# An antibody Fv against a bacterial PH domain-containing protein

Picture a helix lying beside a stretch of strand, with aliphatic side chains along its face and tyrosines and charged residues gathered at its end. That was the surface our antibody covered on its target, a PH domain-containing protein from a Microscillaceae bacterium.

The target: MEKIEFAYVNTFGFQKNENLFVFKLLGQDQEFYIALDNLAAKTWIVKIVQCYREYVNLSFVFDSQFQVINIIE

The starting Fv: VH: EVQLQESGAELMKPGASVKISCKATGYTITDHLMEWIKQRPGHSLEWIGEISVRFGSTYYNEKVKGKVTFTADASSNTAYMQLSSLTSEDSAVYYCARIGTSDAYWGQGTTLTVSS VL: DIELTQSPATLSVTPGDSVSLSCRASQSVLNLLHWYQQKSHESPRLLIKYATELMSGIPSRFSGSGSGTDFTLSINSVETEDFGVYFCQQLIQLPLTFGGGTKLDIK

Co-folded model of the target and the binder:
């Protein structure tokens, strides 16, 4: 199952036990995840930081475990 | 041209409060995060926190929790930082800044001196 | 908190020398690292964004390299206007943090 969200990032950071980047979208309590061994992880994390700092609106595609499959500007 | 103009130098006594202003020109403060940074002589730059005027949210460094309050006035395009219960440890230059991933703009700095 | 360790603390050089300034992060910051120059009695000026991308108007003698945890600012043929303090700053995680700085002094 995939969910597409057109949203701004509210919070983000690395999970303490590593290998995941964790973030929340504005107005939602749900945590979303990027596995750091994913080949696209670096690109996605940069976009998330840009969204947070510069108010860039992004479209997110997630799997049923709330992991990012894609991020579209 | 983006510019951040801070209020002038302050000489304060311990225990007092001070409010430093940061007026933005060349952009609207509701469109970007505003950062506040402290620089003591002989110390590195220390991030105090940031305010999102658009979303009405603030983030404070744990080290300054309870010391600092951020506000803003969108109609005057001005952000503010209030410091309370001043001690000599608060003597520093304080900057406002707009820090993005692709650019950064800094105010000229406000020198705060706290002495008895 | 992500710690940024800059070395050396001070570099004393003669104009015309080439130098390299190190910034090391306690964990990966990807390429989300800024380099600033701060001259005496001035606010910081952004030199390099994204670890390697030179800001418009900054002389080409400045360059940045590295990603992840190890970063270098290089100045090829230092000029008298380059003396001051250089700071790195990470943007991947709150709180934002800065390195301790490297002071570039005239010999």
């Amino acid at each position: 199952m995939e969910k597409i969200e057109f949203a701004y990032v509210n919070t983000f950071g690395f999970q303490k036990n590593e290998n995941l980047f964790v973030f929340k979208l504005l107005g939602q309590d749900q945590e979303f995840y990027i596995a750091l061994d994913n080949l696209a992880a670096k690109t996605w994390i940069v976009k998330i930081v840009q969204c947070y700092r510069e108010y860039v609106n992004l479209s997110f595609v997630f799997d049923s475990q709330f992991q990012v499959i894609n991020i579209i500007e | 041209e983006v510019q951040l103009q801070e209020s002038g130098a302050e000489l304060m006594k311990p225990g007092a409060s001070v409010k430093i202003s940061c007026k933005a020109t060349g952009y609207t403060i509701t469109d970007h995060l505003m950062e506040w940074i402290k620089q003591r002589p002989g110390h590195s730059l220390e991030w105090i926190g940031e305010i999102s005027v658009r979303f009405g949210s603030t983030y404070y460094n744990e080290k300054v929790k309870g010391k600092v309050t951020f506000t803003a006035d969108a109609s005057s395009n001005t952000a503010y930082m209030q410091l309370s219960s001043l001690t000599s440890e608060d003597s520093a230059v304080y900057y406002c800044a707009r820090i993005g991933t692709s650019d950064a703009y800094w105010g000229q700095g406000t020198t705060l001196t706290v002495s008895s | 908190d992500i710690e940024l360790t800059q070395s050396p603390a001070t570099l004393s050089v003669t104009p015309g020398d080439s130098v390299s300034l190190s910034c090391r992060a306690s964990q990966s910051v990807l390429n989300l690292l800024h380099w600033y120059q701060q001259k005496s009695h001035e606010s910081p000026r952004l030199l390099i964004k994204y670890a390697t991308e030179l800001m418009s108007g900054i002389p080409s003698r400045f360059s940045g390299s590295g990603s992840g945890t190890d970063f270098t600012l290089s100045i090829n043929s230092v000029e008298t206007e380059d003396f001051g303090v250089y700071f790195c700053q990470q943007l991947i995680q709150l709180p934002l943090t800065f390195g301790g700085g490297t002071k570039l002094d005239i010999k």

Every structure and binding outcome here came from prediction, and none was measured. Numbering runs sequentially along each chain, without an antibody scheme. I'll call antibody residues heavy or light, so any other residue is the target's.

At the outset, heavy E35 and heavy E50 formed salt bridges with R53, heavy L33 lay against Y52, R53 and Y55, and the heavy CDR2 loop gathered around Y55. Light L30, light L32 and light I92 covered the helix farther back, while light Q93 hydrogen-bonded to the backbone of F14. A script chose the swaps, and each step was built on the running best and compared with it.

## The end of the helix

We began with heavy L33→Q + heavy S52→I, which gave a poorer predicted binder. The glutamine traded packing against Y52 for a hydrogen bond to its backbone. The isoleucine touched Y52 and Y55 but could not keep serine's hydrogen bond to Y55, and heavy F55 lost contact with that tyrosine. Polar and greasy groups may have suited their original places better.

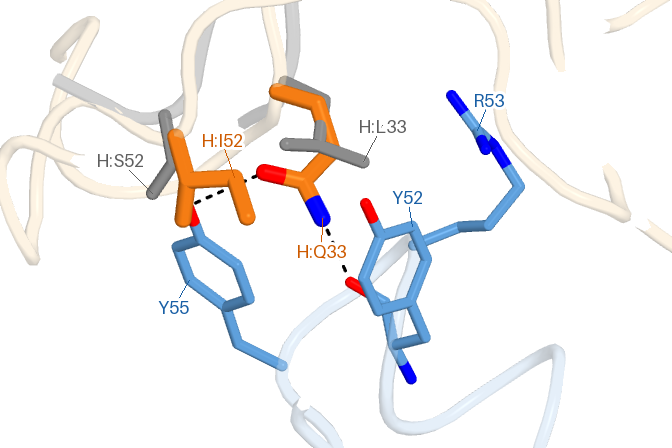
Heavy L33→Q + heavy S52→I beside Y52, R53 and Y55, with old side chains gray, new ones orange and target residues blue. These views use one predicted model apiece and draw its polar contacts as dashes; a bond that most other predictions lack is treated as absent in the text.

Next, heavy R54→I + light L91→W + light L96→W was predicted to be damaging. Heavy I54 still met Y55. Where the leucines had only grazed the helix, light W91 pressed on V49, Q50 and R53, and light W96 on F12, Y52 and R53. The added contact did not explain the decline, though the large rings may have crowded the site.

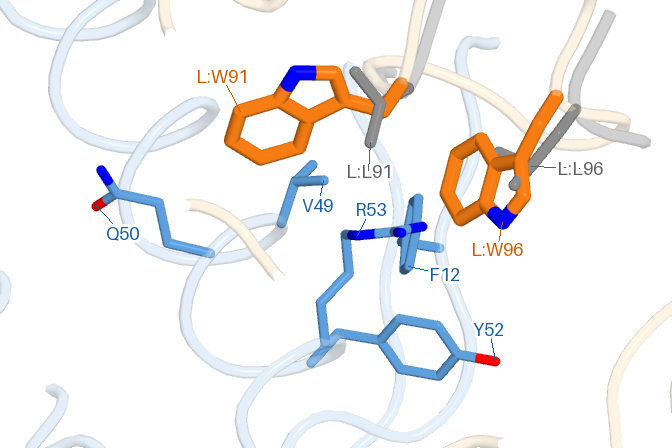
Light L91→W + light L96→W with F12, V49, Q50, Y52 and R53.

With heavy F55→Y + heavy D103→T we got a better predicted binder, which became the running best. The new ring kept the same neighbors, Y8, L26 and target Y55, and heavy position 103 had no lasting contact before or after. Elsewhere, heavy S52 settled against Y55 and light L30 against V46. I can't say whether the added hydroxyl or the removed charge mattered more.

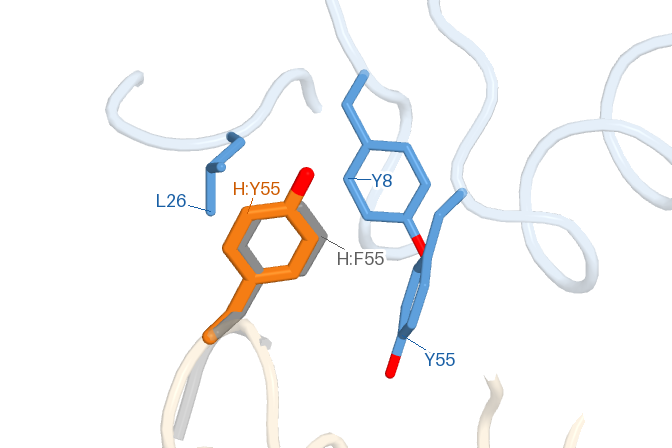
Heavy F55→Y among the target's Y8, L26 and Y55.

Heavy T28→S + heavy S52→N was predicted to be tolerated, with little change, and was not carried forward. Neither residue at heavy position 28 engaged the target steadily. Asparagine reproduced serine's hydrogen bond and packing with target Y55, although heavy Y55 slipped off that residue. Another small polar side chain could apparently do the same job.

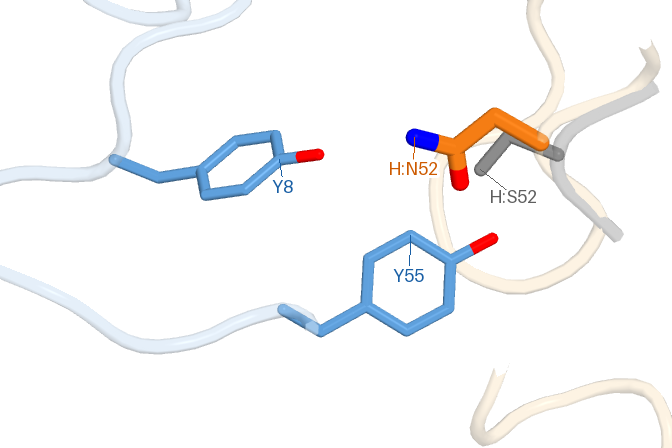
Heavy S52→N near the target's Y8 and Y55.

## The helix face and its flanks

Then came heavy R54→H + light I92→N, a far poorer predicted binder. The arginine had rested on Y55, and the isoleucine had spanned F14 and I45. This variant could not be placed reliably on the target, so I have no new contacts to describe. Losing a hydrophobic link between strand and helix was one plausible cause.

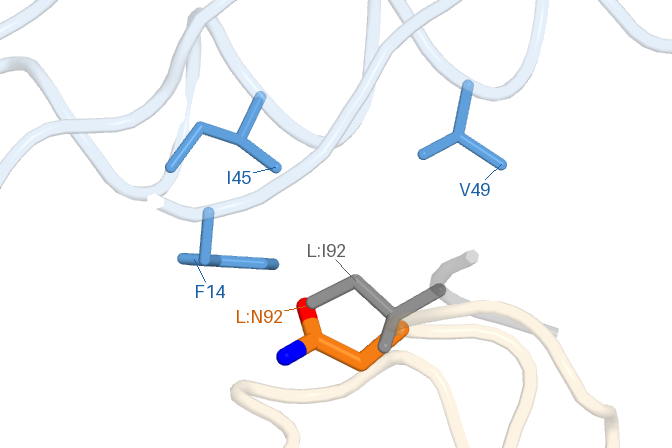
Light I92→N with F14, I45 and V49.

The pair heavy S52→Y + light L91→E was predicted to be severely damaging. Where leucine had hardly reached, the glutamate met V49 and formed a salt bridge with R53, but the backbone hydrogen bond from heavy I99 to R53 vanished. Heavy Y52 touched target Y55 without serine's hydrogen bond, and heavy Y55 lost that contact. A new salt bridge evidently could not offset the disturbance.

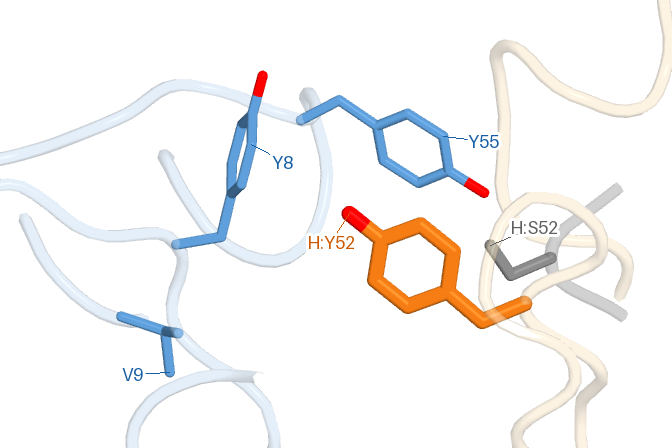
Heavy S52→Y beside the target's Y8, V9 and Y55.

Heavy R54→Y + light L32→F produced a poorer predicted binder. Heavy Y54 leaned on Y55 as arginine had. The phenylalanine kept V46 and V49 and added Q50, while light L30 lost V46. Perhaps the ring displaced its neighbor, but these modest changes offered no firm explanation.

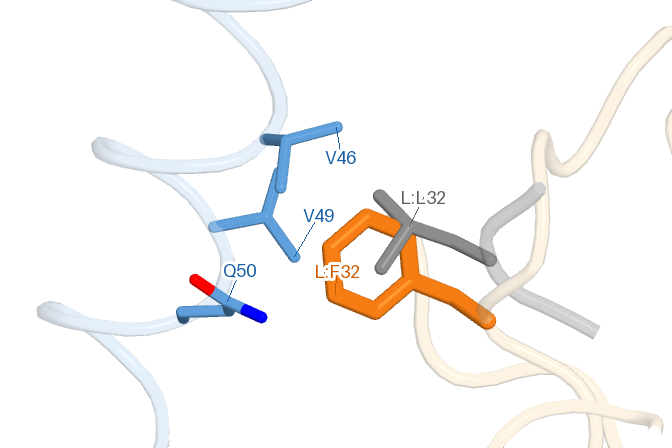
Light L32→F with V46, V49 and Q50.

The following step, light Q27→W + light L30→I, was predicted to be advantageous, and both swaps joined the running best. Glutamine had merely brushed F14 and K16, whereas tryptophan lay against them. Isoleucine retained leucine's contacts with K42, I45 and V46. I suspect the tryptophan, since its broad ring suits both a phenyl group and lysine's hydrocarbon stem, but neither swap was tested alone.

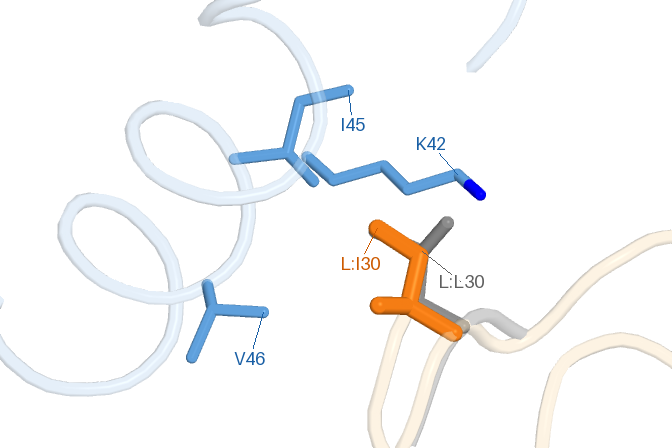
Light L30→I alongside K42, I45 and V46.

From there, heavy Y55→F + light W27→Q + light I30→L made a much poorer predicted binder. Heavy F55 kept the ring's usual partners, but packing fell away between light position 27 and F14 and K16, light position 30 and V46, and heavy S52 and Y55. This was the starting design with only heavy D103→T retained, so the reverted residues mattered as a group.

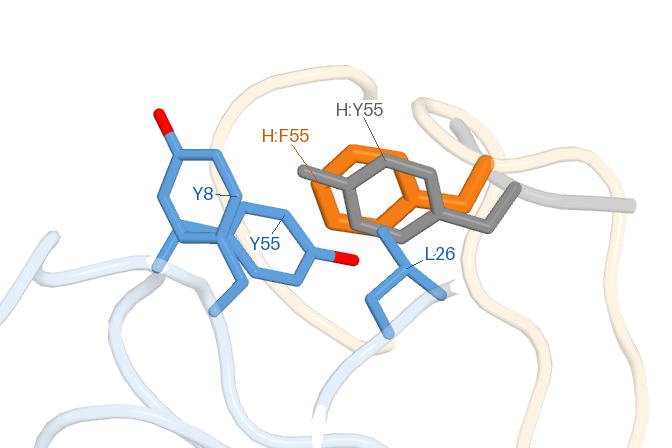
Heavy Y55→F among the target's Y8, L26 and Y55.

## The tyrosines and the arginine between them

Heavy D31→N + heavy R54→T + heavy Y55→T was predicted to be tolerated, about level with the running best, which stayed in place. Heavy T55 gave up the ring's packing, and heavy L33 and heavy S52 let go of target Y55. However, heavy N31 moved onto that tyrosine, heavy T54 stayed on it, and the heavy CDR3 backbone gained hydrogen bonds to E54. Gains and losses may have cancelled.

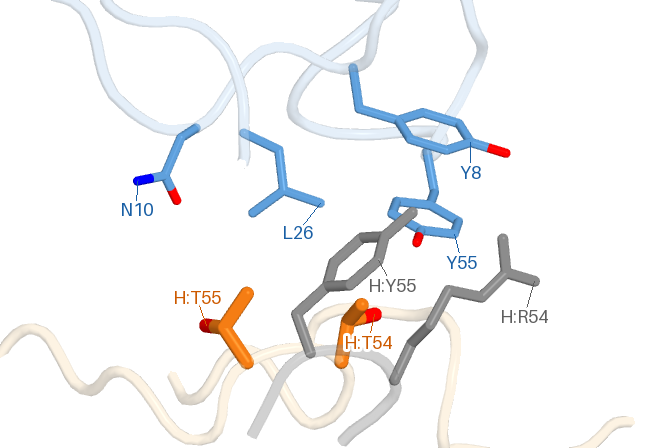
Heavy R54→T + heavy Y55→T with the target's Y8, N10, L26 and Y55.

After heavy S52→F + light L94→F, the Fv was a poorer predicted binder. Light F94 reached F12 and Y52, where leucine had made only glancing contact. Heavy F52 met target Y55 without a hydrogen bond, though heavy Y55 supplied one. Meanwhile heavy L33 lost Y55, heavy Y55 lost Y8 and heavy T101 lost Q50, suggesting that the extra bulk unsettled the surrounding fit.

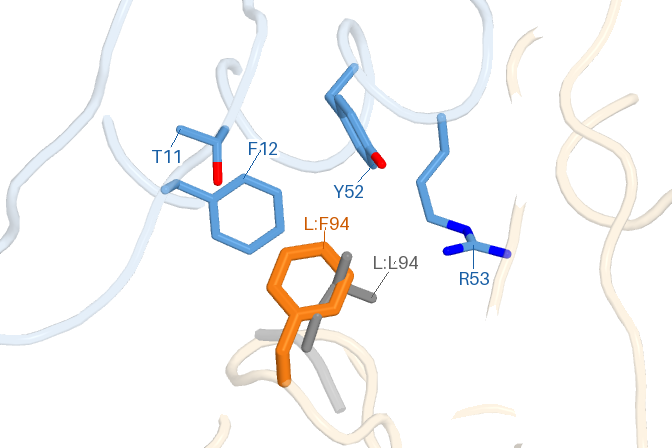
Light L94→F near T11, F12, Y52 and R53.

Heavy L33→E + heavy E50→Q was predicted to be strongly damaging. Heavy E33 kept Y55 but lost leucine's hold on Y52 and R53. Heavy Q50 still hydrogen-bonded to Y52 and reached the N10 backbone, but a neutral amide could not preserve the salt bridge to R53. That arginine thus lost both hydrophobic cover and a countercharge, a likely source of the drop.

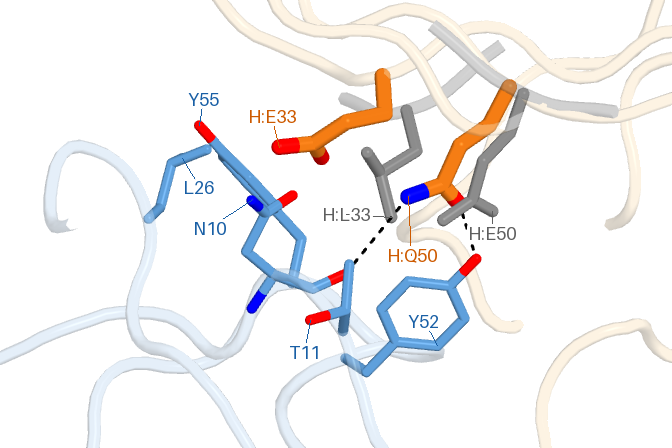
Heavy L33→E + heavy E50→Q, with the old binder overlaid on the new pose, near N10, T11, L26, Y52 and Y55.

The combination heavy L33→I + heavy E35→W + light L91→Q yielded a poorer predicted binder. Isoleucine held Y52 and Y55 but not R53, and tryptophan scarcely reached the arginine with which glutamate had paired. Heavy I99 lost its backbone hydrogen bond there too. Light Q91 did close in on R53, and heavy T101 bonded to E54, but these were apparently inadequate replacements.

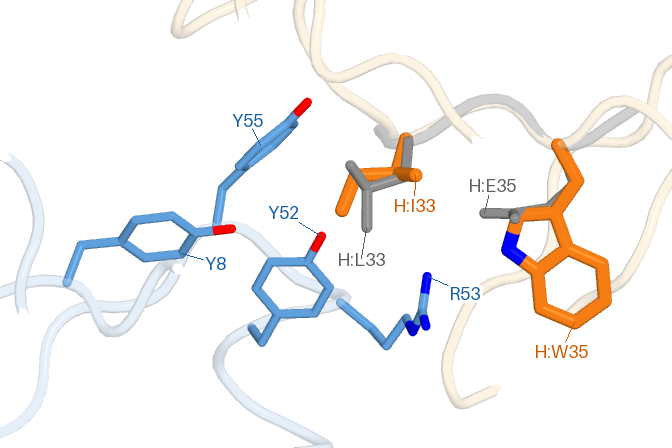
Heavy L33→I + heavy E35→W with Y8, Y52, R53 and Y55.

## The strand and the neighboring helix

Heavy S52→D + heavy Y59→K + heavy G100→N gave a better predicted binder, and all three entered the running best. Aspartate preserved serine's hydrogen bond and packing with Y55, and asparagine, like glycine, only skimmed R53 and E54. Heavy Y59 had lacked a stable contact, whereas lysine hydrogen-bonded to Y52 and the N10 backbone. Its long reach and terminal amine offered the most visible explanation, though the other swaps may have contributed.

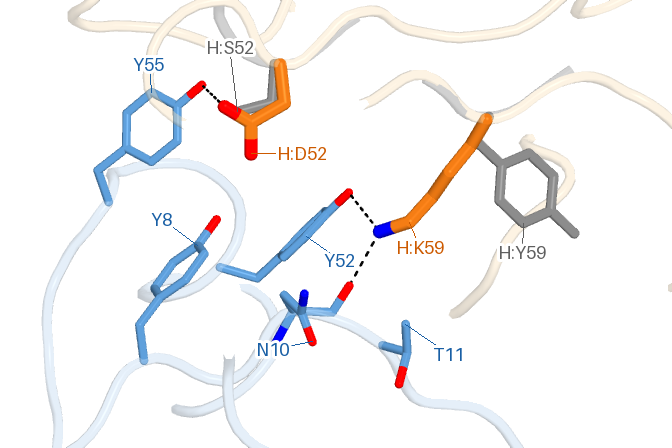
Heavy S52→D + heavy Y59→K beside Y8, N10, T11, Y52 and Y55.

With heavy D31→M + heavy K59→M + light Q93→F, we had a far poorer predicted binder. Heavy position 31 remained at the fringe of Y55. Heavy M59 lost lysine's hydrogen bonds, and light F93 lay on G13 and F14 in place of bonding to the F14 backbone. Heavy Y55 also left Y8 and target Y55. Exposed backbone generally favors polar partners, which these hydrophobic side chains could not provide.

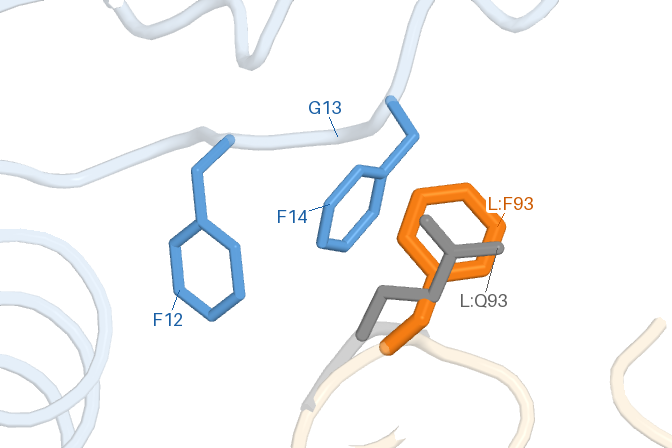
Light Q93→F with F12, G13 and F14.

Heavy T101→S + light W27→Q was predicted to be damaging. Without threonine's methyl group, serine kept Q50 and hydrogen-bonded to E54 but lost V49. Glutamine again made only faint contact with F14 and K16. New hydrogen bonds also appeared from heavy N100 to the R53 backbone and from light Y50 to Q50, yet the lost packing seemed to weigh more.

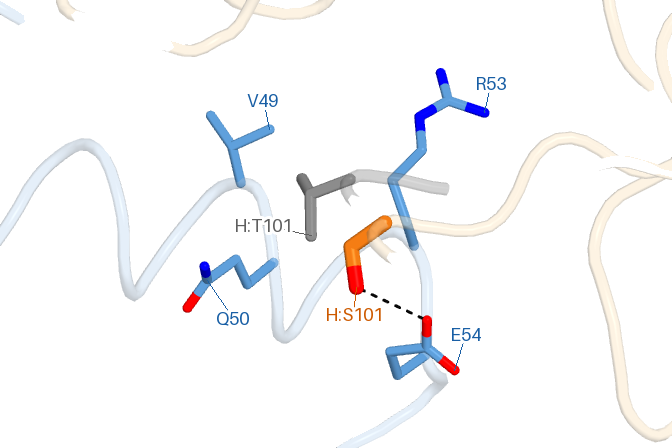
Heavy T101→S near V49, Q50, R53 and E54.

## The whole interface

The overall best carried heavy S52→D + heavy F55→Y + heavy Y59→K + heavy G100→N + heavy D103→T + light Q27→W + light L30→I. It was a far better predicted binder than the start, with a confidently modelled interface.

Its sequence: VH: EVQLQESGAELMKPGASVKISCKATGYTITDHLMEWIKQRPGHSLEWIGEIDVRYGSTKYNEKVKGKVTFTADASSNTAYMQLSSLTSEDSAVYYCARINTSTAYWGQGTTLTVSS VL: DIELTQSPATLSVTPGDSVSLSCRASWSVINLLHWYQQKSHESPRLLIKYATELMSGIPSRFSGSGSGTDFTLSINSVETEDFGVYFCQQLIQLPLTFGGGTKLDIK

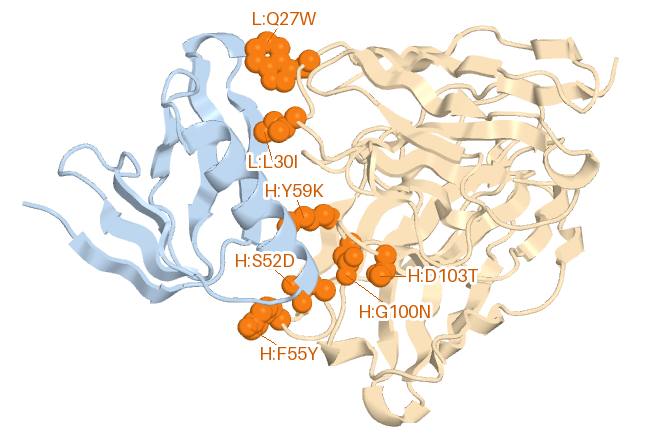
The whole final complex, with the target pale blue, the binder pale orange and side chains that differ from the start as orange spheres.

So what did this target want? Because swaps came in groups, the preferences at single positions remain inferences. At the center, the predictions favored acids at heavy 35 and heavy 50 to pair with R53, and leucine at heavy 33 to cover it. They favored a small hydrogen-bonding residue at heavy 52 facing Y55, and polar partners for the strand backbone, namely lysine at heavy 59 and glutamine at light 93.

Around that center they favored hydrophobic packing: tryptophan at light 27 over F14 and K16, aliphatic side chains at light 30, 32 and 92 along the helix, and threonine at heavy 101 against V49. Tyrosine suited heavy 55, though it was replaceable when its neighbors changed too.

The predictions disfavored designs that stripped R53 of its original partners, traded the strand's hydrogen bonds for hydrophobic contact, or put bulky side chains at heavy 52 or large rings at light 32, 91, 94 and 96, even when those made new contacts.